# Substitutions in a nanobody directed at an acyl-CoA thioesterase

The target was an acyl-CoA thioesterase from Cytophagales: MKEFSLDIDINSEDIDELGHVNNIVYLKWVQETARAHWENVAPSEMQDQNIWVVLRHEIDYKKEILINDNIQTKTKVLNMKGPLSKRQVEIYSNNILAAKAVTTWCLLNKDTRKPRNISKEYEMLFL

The starting binder was a nanobody (VHH): QVQLVESGGGLVQPGRSLRLSCAASGYTISRLVMAWYRQAPGKQRELVASIRGSGSAEYADSVKGRFTISRDNGKNTVYLQMNSLKPEDTAVYYCNVESIDYWGQGTQVTVSS

Computed backbone of the complex, before any changes:
């Protein structure tokens, strides 16, 4: 099981009027983290031929995040079935778990935009 | 896919220093956890040091106080300063994004009289 980590920069635009990171921004980081993992692991031809789209986010918010907090995300693929991949992303603020998400992604052929089954070679890169 | 090229290895006497470099291309590494690993003949690859995007570093016990990992995000490069080298530091040194499971050729460090 392969874990990938990403340090996250908080922008002033991410902060609501109460001084907390807006809950929508957590999902932005979830997707950024998944994209970074794919971009670092997948060979360029796989990236050229395929795209991922989100079908579902499930997220538990555990801790508010402030502008000066040090943010790191950690992600791993939990399973893959047909064209679907379930991915966990954890968001840590100052080394404390602030949110945990499970996202269902669907693999599409980049040209036709139709779902494509995830091959064994793909599974071995991420599981 | 990020591409990483290690350099700076060589043959040195015990007690001397070397500085390894890890140049990255194809992706900006500034937010990635970067690490140095080493593998001696007949042994498993082991983590030597890691550095977060924030600059926070961690070290294996065997190298604490002697090795320093650093990064220069402007050059998209990670370094390992190796001081007070010992024969047991002899290994091929690899740079990688932490937890990614494919590897370059590495750079050989040999410490011997």
């Amino acid at each position: 099981m392969k874990e990938f980590s990403l340090d996250i920069d908080i922008n002033s635009e991410d902060i609501d009027e109460l001084g907390h990171v807006n809950n929508i921004v957590y999902l932005k980081w979830v997707q950024e983290t998944a994209r970074a993992h794919w971009e670092n692991v997948a060979p360029s031809e796989m990236q050229d031929q395929n795209i991922w789209v989100v079908l579902r986010h499930e997220i538990d918010y555990k801790k508010e995040i402030l502008i000066n907090d040090n943010i790191q995300t950690k992600t791993k693929v939990l399973n893959m079935k047909g064209p679907l991949s379930k991915r966990q992303v954890e968001i840590y603020s100052n080394n404390i778990l602030a949110a945990k998400a499970v996202t269902t992604w669907c693999l599409l052929n980049k040209d036709t935009r139709k779902p494509r089954n995830i091959s064994k070679e793909y599974e071995m890169l991420f599981l | 896919q990020v591409q990483l090229v290690e350099s700076g290895g060589g043959l040195v006497q015990p007690g001397r220093s070397l500085r390894l470099s890890c140049a990255a291309s194809g992706y900006t590494i500034s937010r990635l956890v970067m690490a140095w690993y080493r593998q001696a003949p007949g042994k498993q690859r082991e983590l030597v040091a890691s550095i977060r995007g924030s600059g926070s570093a961690e070290y294996a016990d065997s190298v604490k106080g002697r090795f320093t990992i650093s990064r220069d995000n402007g050059k998209n490069t990670v370094y390992l300063q190796m001081n007070s080298l010992k024969p047991e530091d002899t290994a091929v040194y690899y740079c990688n994004v932490e937890s990614i499971d494919y590897w370059g050729q590495g750079t050989q460090v040999t410490v011997s009289s």

The site on the target comprised a strand running from Phe4 to Asp7, a helical face bearing Glu32, Glu39, Asn40 and Val41, another strand carrying Gln72, and nearby loops. The nanobody's CDR1 loop spanned the first strand and the helix, CDR2 gathered around target Asp7, and CDR3 lay against target Glu3, Phe4, Asn40 and Val41. Residues are numbered sequentially along each chain, not by an antibody convention.

All structures and changes in binding were computed from modelled interfaces, and none was measured. Each mutant was made from, and compared with, the best design so far, called the incumbent.

Mutant 1. The substitution V33T replaced a CDR1 valine that only grazed target Ser5 and Gln72. The mutant ranked far better than the starting design and became the incumbent. Thr33 formed a hydrogen bond to target Gln72. Threonine has nearly the shape of valine, so the gain probably came from placing a hydroxyl among polar neighbors without demanding more room.

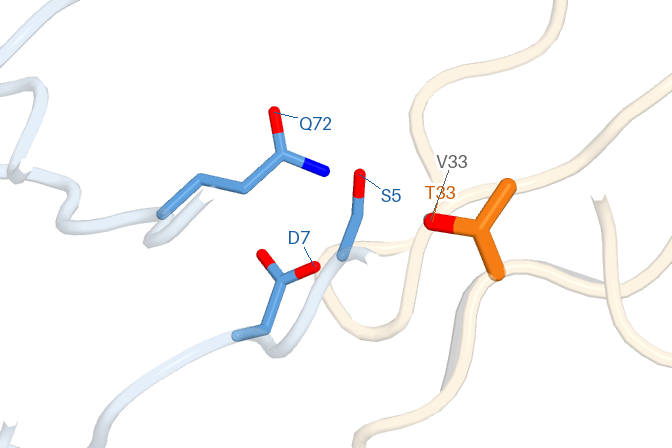
V33T beside target Ser5, Asp7 and Gln72, with the old side chain in gray, the new one in orange and target residues in blue. Throughout, dashed lines are the polar contacts of just the one model drawn; the discussion ignores those that don't recur across predictions.

Mutant 2. Leu32 of CDR1, which rested against target Phe4, was exchanged for methionine (L32M). This was predicted to be strongly deleterious, and leucine stayed. The mutant could not be placed reliably on the target, leaving no new contacts to interpret. Both residues are hydrophobic, which suggests that the compact, branched shape of leucine mattered as well.

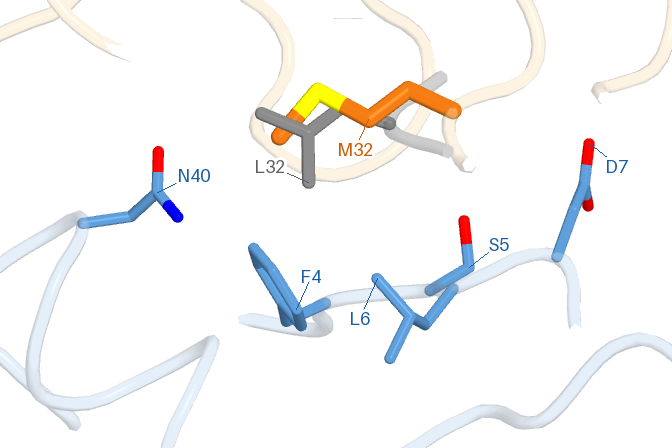
L32M with target Phe4, Ser5, Leu6, Asp7 and Asn40.

Mutant 3. S30R put arginine in place of a CDR1 serine that had no lasting contact with the target. The substitution was computed to be favorable and was carried forward. Arg30 formed a salt bridge with Asp9, in a target loop. The long, positively charged side chain apparently recruited an acidic group that lay beyond the reach of serine.

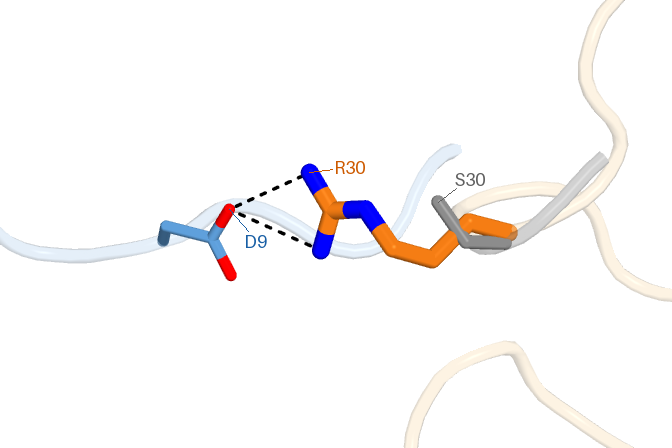
S30R and target Asp9.

Mutant 4. In CDR3, I100F enlarged an isoleucine that lay against Asn40 and Val41 of the target helix. The change was predicted to be neutral and was not adopted. Phe100 kept both neighbors and also touched target Phe4, but hydrogen bonds were lost from binder Tyr27 to target Glu39 and from binder Ser99 to the backbone of target Glu3. The added packing may have been offset by these losses.

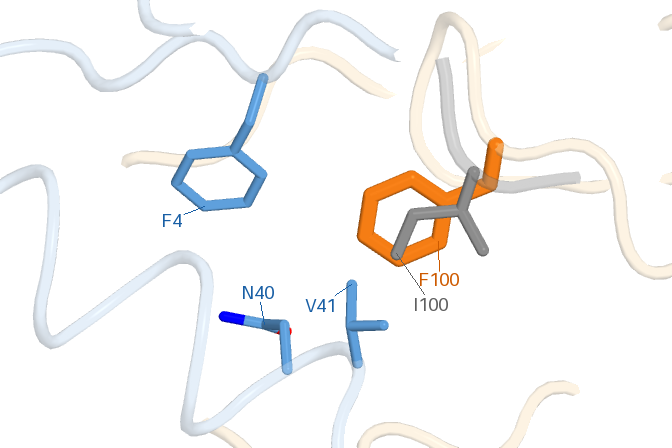
I100F among target Phe4, Asn40 and Val41.

Mutant 5. R52F altered Arg52 of CDR2, which lay across target Asp7 and Gln72, formed a salt bridge with that aspartate, and hydrogen-bonded to target Asn70 and Asn95. The mutant ranked far worse, so the incumbent stood. No dependable model of the complex emerged. Phenylalanine offers bulk but neither charge nor side-chain hydrogen-bond donors, and it was presumably a poor partner for so polar a patch.

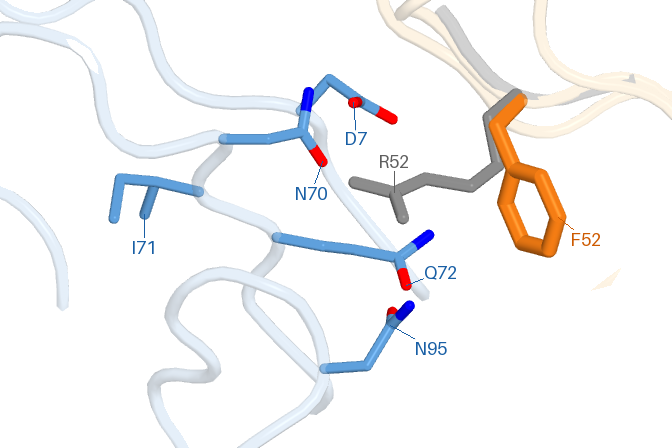
R52F laid onto the incumbent's pose, with target Asp7, Asn70, Gln72 and Asn95.

Mutant 6. L32Q and S54N were made together. Binder Leu32 had packed against target Phe4 and Asn40, while Ser54 of CDR2 had only brushed target Asp7 and Asn70. The pair was computed to be unfavorable and was dropped. Gln32 still touched target Phe4 and bonded to the backbone of target Ser5, and Asn54 lightly met target Asp9. The nanobody shifted, gaining hydrogen bonds to target Asp7 and Asn40 while its Gln1 and Tyr27 let go of target Glu39. Replacing the branched leucine with a polar residue may have unsettled the fit, although the two substitutions were not separated.

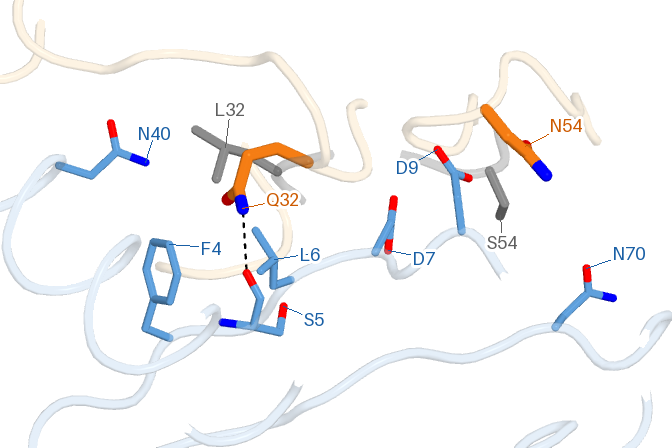
L32Q and S54N with target Phe4, Ser5, Asp7, Asp9, Asn40 and Asn70.

Mutant 7. Ser99 of CDR3 touched target Glu3 and hydrogen-bonded to its backbone, and S99H replaced it with histidine. The mutant ranked about level with the incumbent, which was retained. His99 lay against target Glu3 without the hydrogen bond. Binder Ile100 traded target Asn40 for Phe4, and binder Asp101 parted from target Lys2. The serine's bond therefore seemed dispensable.

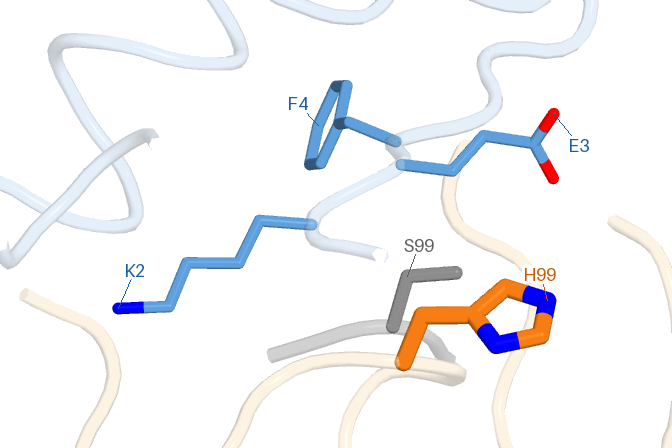
S99H next to target Lys2, Glu3 and Phe4.

Mutant 8. R31P introduced proline into CDR1. Arg31 had packed against target Leu6 and Asp7, shared a backbone-to-backbone hydrogen bond with that aspartate, and formed a salt bridge with target Glu32. The substitution was predicted to be severely damaging and was discarded. The mutant's position on the target was too uncertain to describe. Proline lacks both a positive charge and a backbone NH, and it restricts the shape of a loop, so it could have disrupted side-chain and main-chain contacts alike.

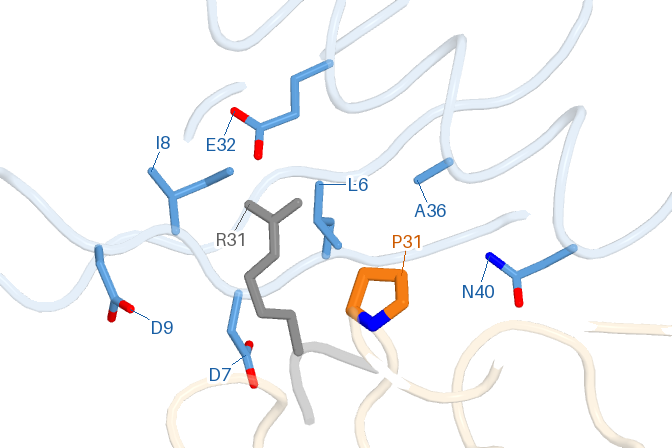
R31P with target Leu6, Asp7, Glu32 and neighboring residues.

Mutant 9. Y27R changed the CDR1 tyrosine that rested on target Glu39 and Asn40 and hydrogen-bonded to the glutamate. Arginine was predicted to be tolerated, without advantage, and tyrosine remained. Arg27 covered the same residues and made a salt bridge with target Glu39, while binder Val97 and Asp101 lost touch with target Phe4 and Lys2, respectively. A surface salt bridge must compete with water, and this one may have been worth little more than the bond it replaced.

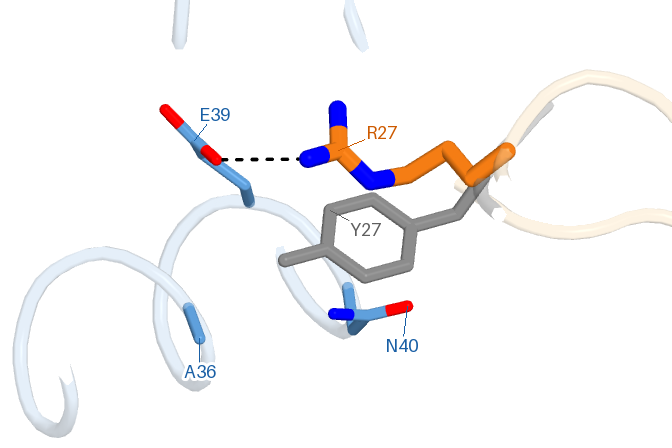
Y27R alongside target Ala36, Glu39 and Asn40.

Mutant 10. G53A and S54N altered adjacent CDR2 residues. The backbone of Gly53 had hydrogen-bonded to target Asp7, and Ser54 had made glancing contact with target Asp7 and Asn70. This mutant ranked worse and was set aside. Ala53 touched target Asp7 but lacked the backbone bond, and Asn54 just reached target Asn70. Despite some new packing elsewhere, binder Tyr27 and Arg52 lost their hydrogen bonds to target Glu39 and Asn95, respectively. Even a methyl group may have crowded the loop against the aspartate, though the pairing left its share uncertain.

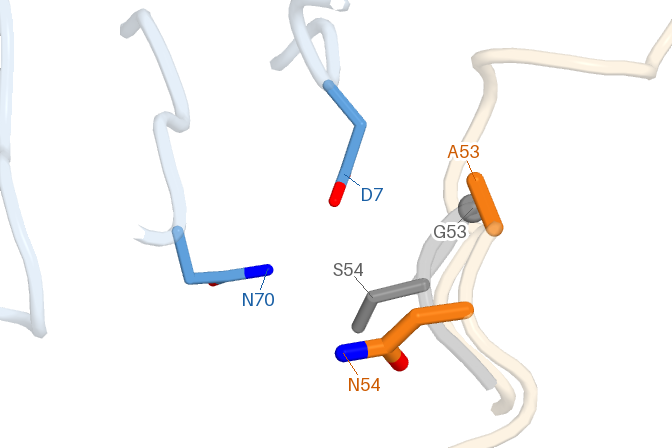
G53A and S54N near target Asp7 and Asn70.

Mutant 11. T28S was combined with S54N. Thr28 of CDR1 had no consistent target partner, and binder Ser54 sat at the fringe of target Asp7 and Asn70. Predicted to be beneficial, the two substitutions entered the incumbent. Ser28 and Asn54 engaged the target no more than their predecessors had. Indeed, binder Thr33 lost its hydrogen bond to target Gln72, and binder Ser99 its packing against target Glu3. The contacts did not explain the gain, and neither substitution could be credited alone.

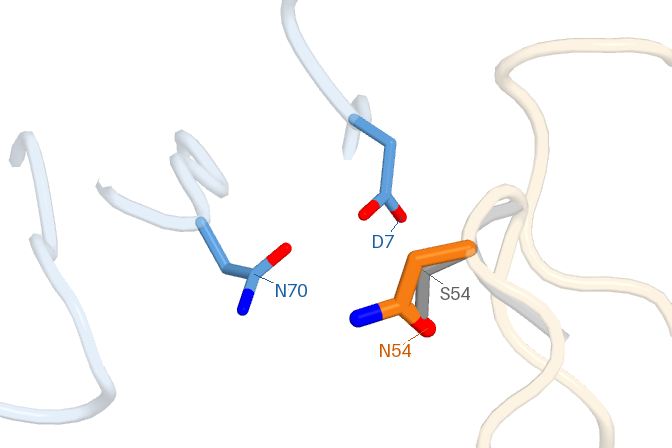
S54N with target Asp7 and Asn70.

Mutant 12. Y27H and R31T both fell in CDR1, where Tyr27 had engaged target Glu39 and Asn40, and Arg31 had engaged target Leu6, Asp7 and Glu32. The combination was computed to be highly unfavorable and was not kept. His27 touched only target Asn40. Thr31 preserved the contact with target Leu6 and the backbone bond to target Asp7, but gave up the packing against that aspartate and the salt bridge. Releasing both glutamates of the target helix plausibly accounted for the decline, although the cost could not be divided between the substitutions.

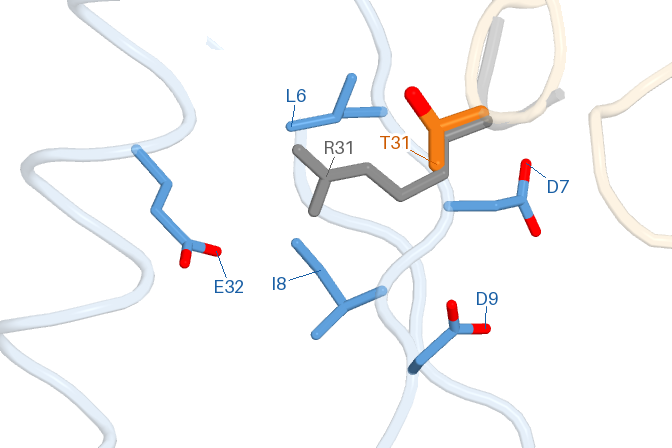
R31T with target Leu6, Asp7, Ile8, Asp9 and Glu32.

Mutant 13. I100V shortened the CDR3 isoleucine that sat against target Asn40 and Val41. The ranking hardly moved, and isoleucine was retained. Val100 made only faint contact with the same residues. Since phenylalanine had also been predicted to be neutral, the exact size of this hydrophobic side chain appeared to matter little.

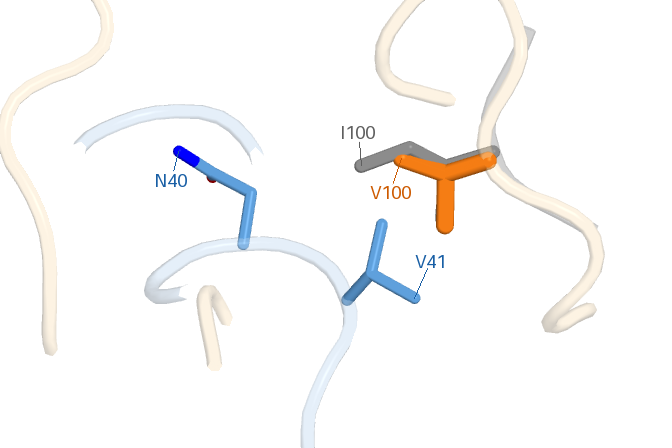
I100V beside target Asn40 and Val41.

Mutant 14. G53E placed glutamate at the CDR2 glycine whose backbone bonded to target Asp7. The mutant ranked far worse, leaving the incumbent unchanged. Glu53 kept the backbone bond and packed against the aspartate, but brought a negative charge close to target Asp7 and Asp9. Binder Arg52 no longer packed against target Asp7, and gains elsewhere, including the bond from binder Thr33 to target Gln72, did not compensate. Repulsion probably added to the cost of fitting a side chain here.

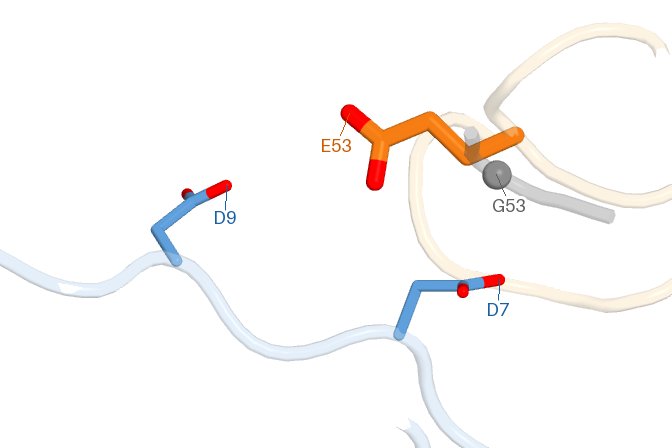
G53E with target Asp7 and Asp9.

Mutant 15. R31Y and R52G replaced two binder arginines. Arg31 had lain along target Leu6 and Asp7 and paired with target Glu32, while Arg52 had paired with target Asp7 and contacted target Gln72 and Asn95. Together they were predicted to be strongly deleterious, and both arginines stayed. No trustworthy bound arrangement was obtained. Loss of the salt bridges was a likely cause, consistent with the earlier mutants at either position.

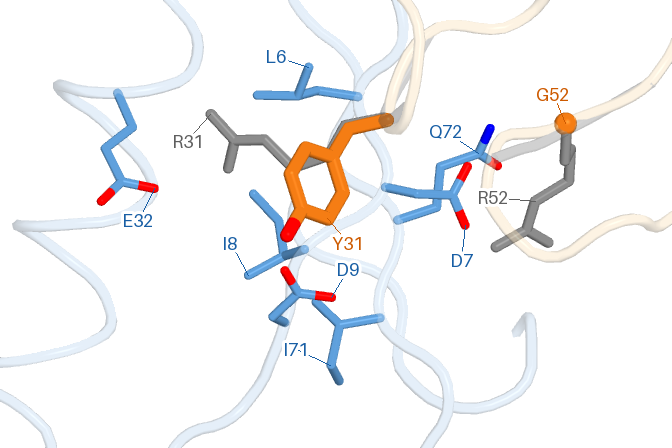
R31Y and R52G laid onto the incumbent's pose, with target Leu6, Asp7, Glu32 and Gln72.

Mutant 16. Asn54 of CDR2, which only skimmed target Asp7 and Asn70, became tyrosine in N54Y. This substitution was computed to be unfavorable and was rejected. Yet Tyr54 packed against target Asp7, bonded to it through the binder backbone, and hydrogen-bonded to target Asp9. Binder Thr33 also regained its bond to target Gln72. These contacts offered no explanation for the decline, and showed that a busier interface need not rank better.

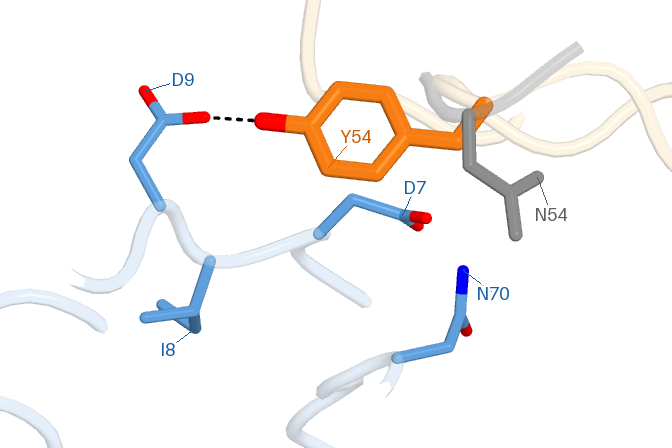
N54Y among target Asp7, Ile8, Asp9 and Asn70.

Mutant 17. R52N and G53N put consecutive asparagines into CDR2. Arg52 had contacted target Asp7, Gln72 and Asn95, and the Gly53 backbone had bonded to the same aspartate. The pair was predicted to be severely damaging and went no further. Asn52 scarcely reached target Asp7, whereas Asn53 kept the backbone bond and lay against that residue. The binder's N-terminus gained contacts from target Asn40 to Ala42, but binder Tyr27, Arg31 and Ile100 each lost some of their hold. The missing salt bridge and the added bulk at binder position 53 could both have contributed.

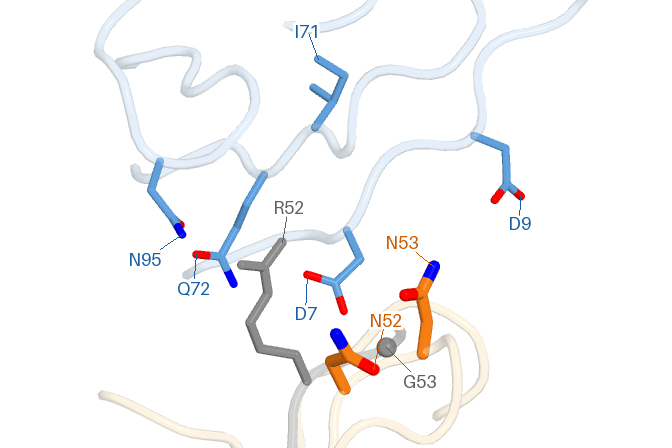
R52N and G53N with target Asp7, Asp9, Gln72 and Asn95.

Mutant 18. G53Y substituted tyrosine for binder Gly53, the backbone partner of target Asp7. The mutant ranked far worse, and glycine was kept. Tyr53 packed against target Asp7 and hydrogen-bonded to target Asn70, but the backbone bond disappeared. So did the packing of binder Arg52 against target Asp7 and the bond from binder Tyr27 to target Glu39. Because an uncharged residue also fared badly, repulsion alone could not explain this position. The small size or backbone freedom of glycine more likely allowed the loop to seat closely.

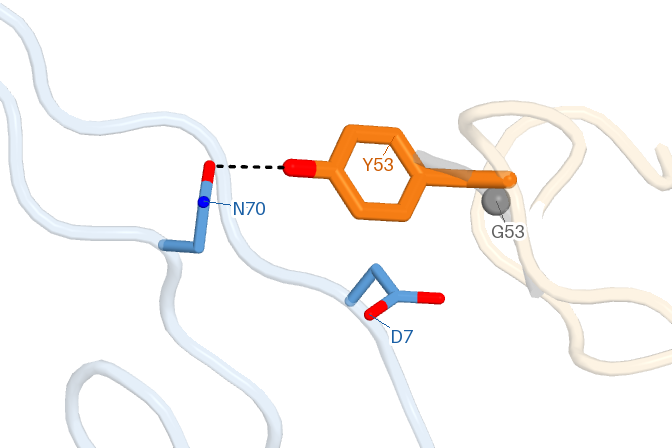
G53Y next to target Asp7 and Asn70.

The best design overall was mutant 11, which carried T28S, S30R, V33T and S54N: QVQLVESGGGLVQPGRSLRLSCAASGYSIRRLTMAWYRQAPGKQRELVASIRGNGSAEYADSVKGRFTISRDNGKNTVYLQMNSLKPEDTAVYYCNVESIDYWGQGTQVTVSS

It ranked far better than the starting nanobody, and its interface was predicted with confidence.

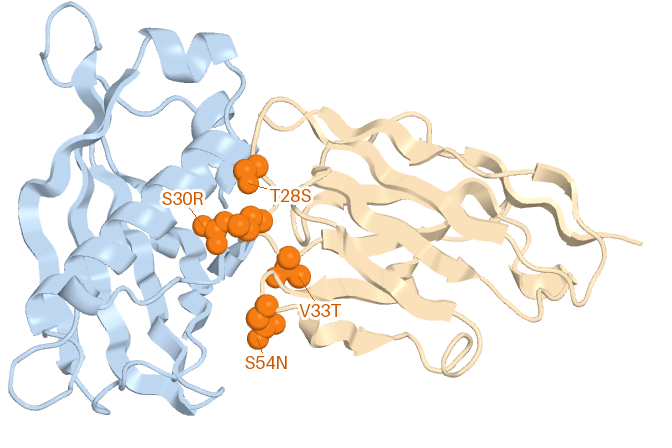
The whole final complex, with the target in pale blue, the binder in pale orange and the side chains that differ from the start as orange spheres.

Taken together, the predictions favored a binder that met this acidic site with long, positively charged side chains. Binder Arg30 paired with target Asp9, binder Arg31 with target Glu32, and binder Arg52 with target Asp7, which also bonded to the binder backbone at positions 31 and 53. Around these charges, the preferred binder residues were glycine at 53, leucine at 32 against target Phe4, and the small, polar threonine at 33, although its hydrogen bond to target Gln72 was absent from the final model. Binder Ser28 and Asn54 were favored as a pair, for reasons the contacts did not reveal.

The predictions left more latitude where the binder met the end of the target helix and target Glu3, accepting tyrosine or arginine at binder position 27, serine or histidine at 99, and hydrophobic residues of several sizes at 100. They argued against removing binder Arg31 or Arg52, replacing Leu32 even with methionine, placing tyrosine at 54, or adding a side chain at 53, especially a large or acidic one.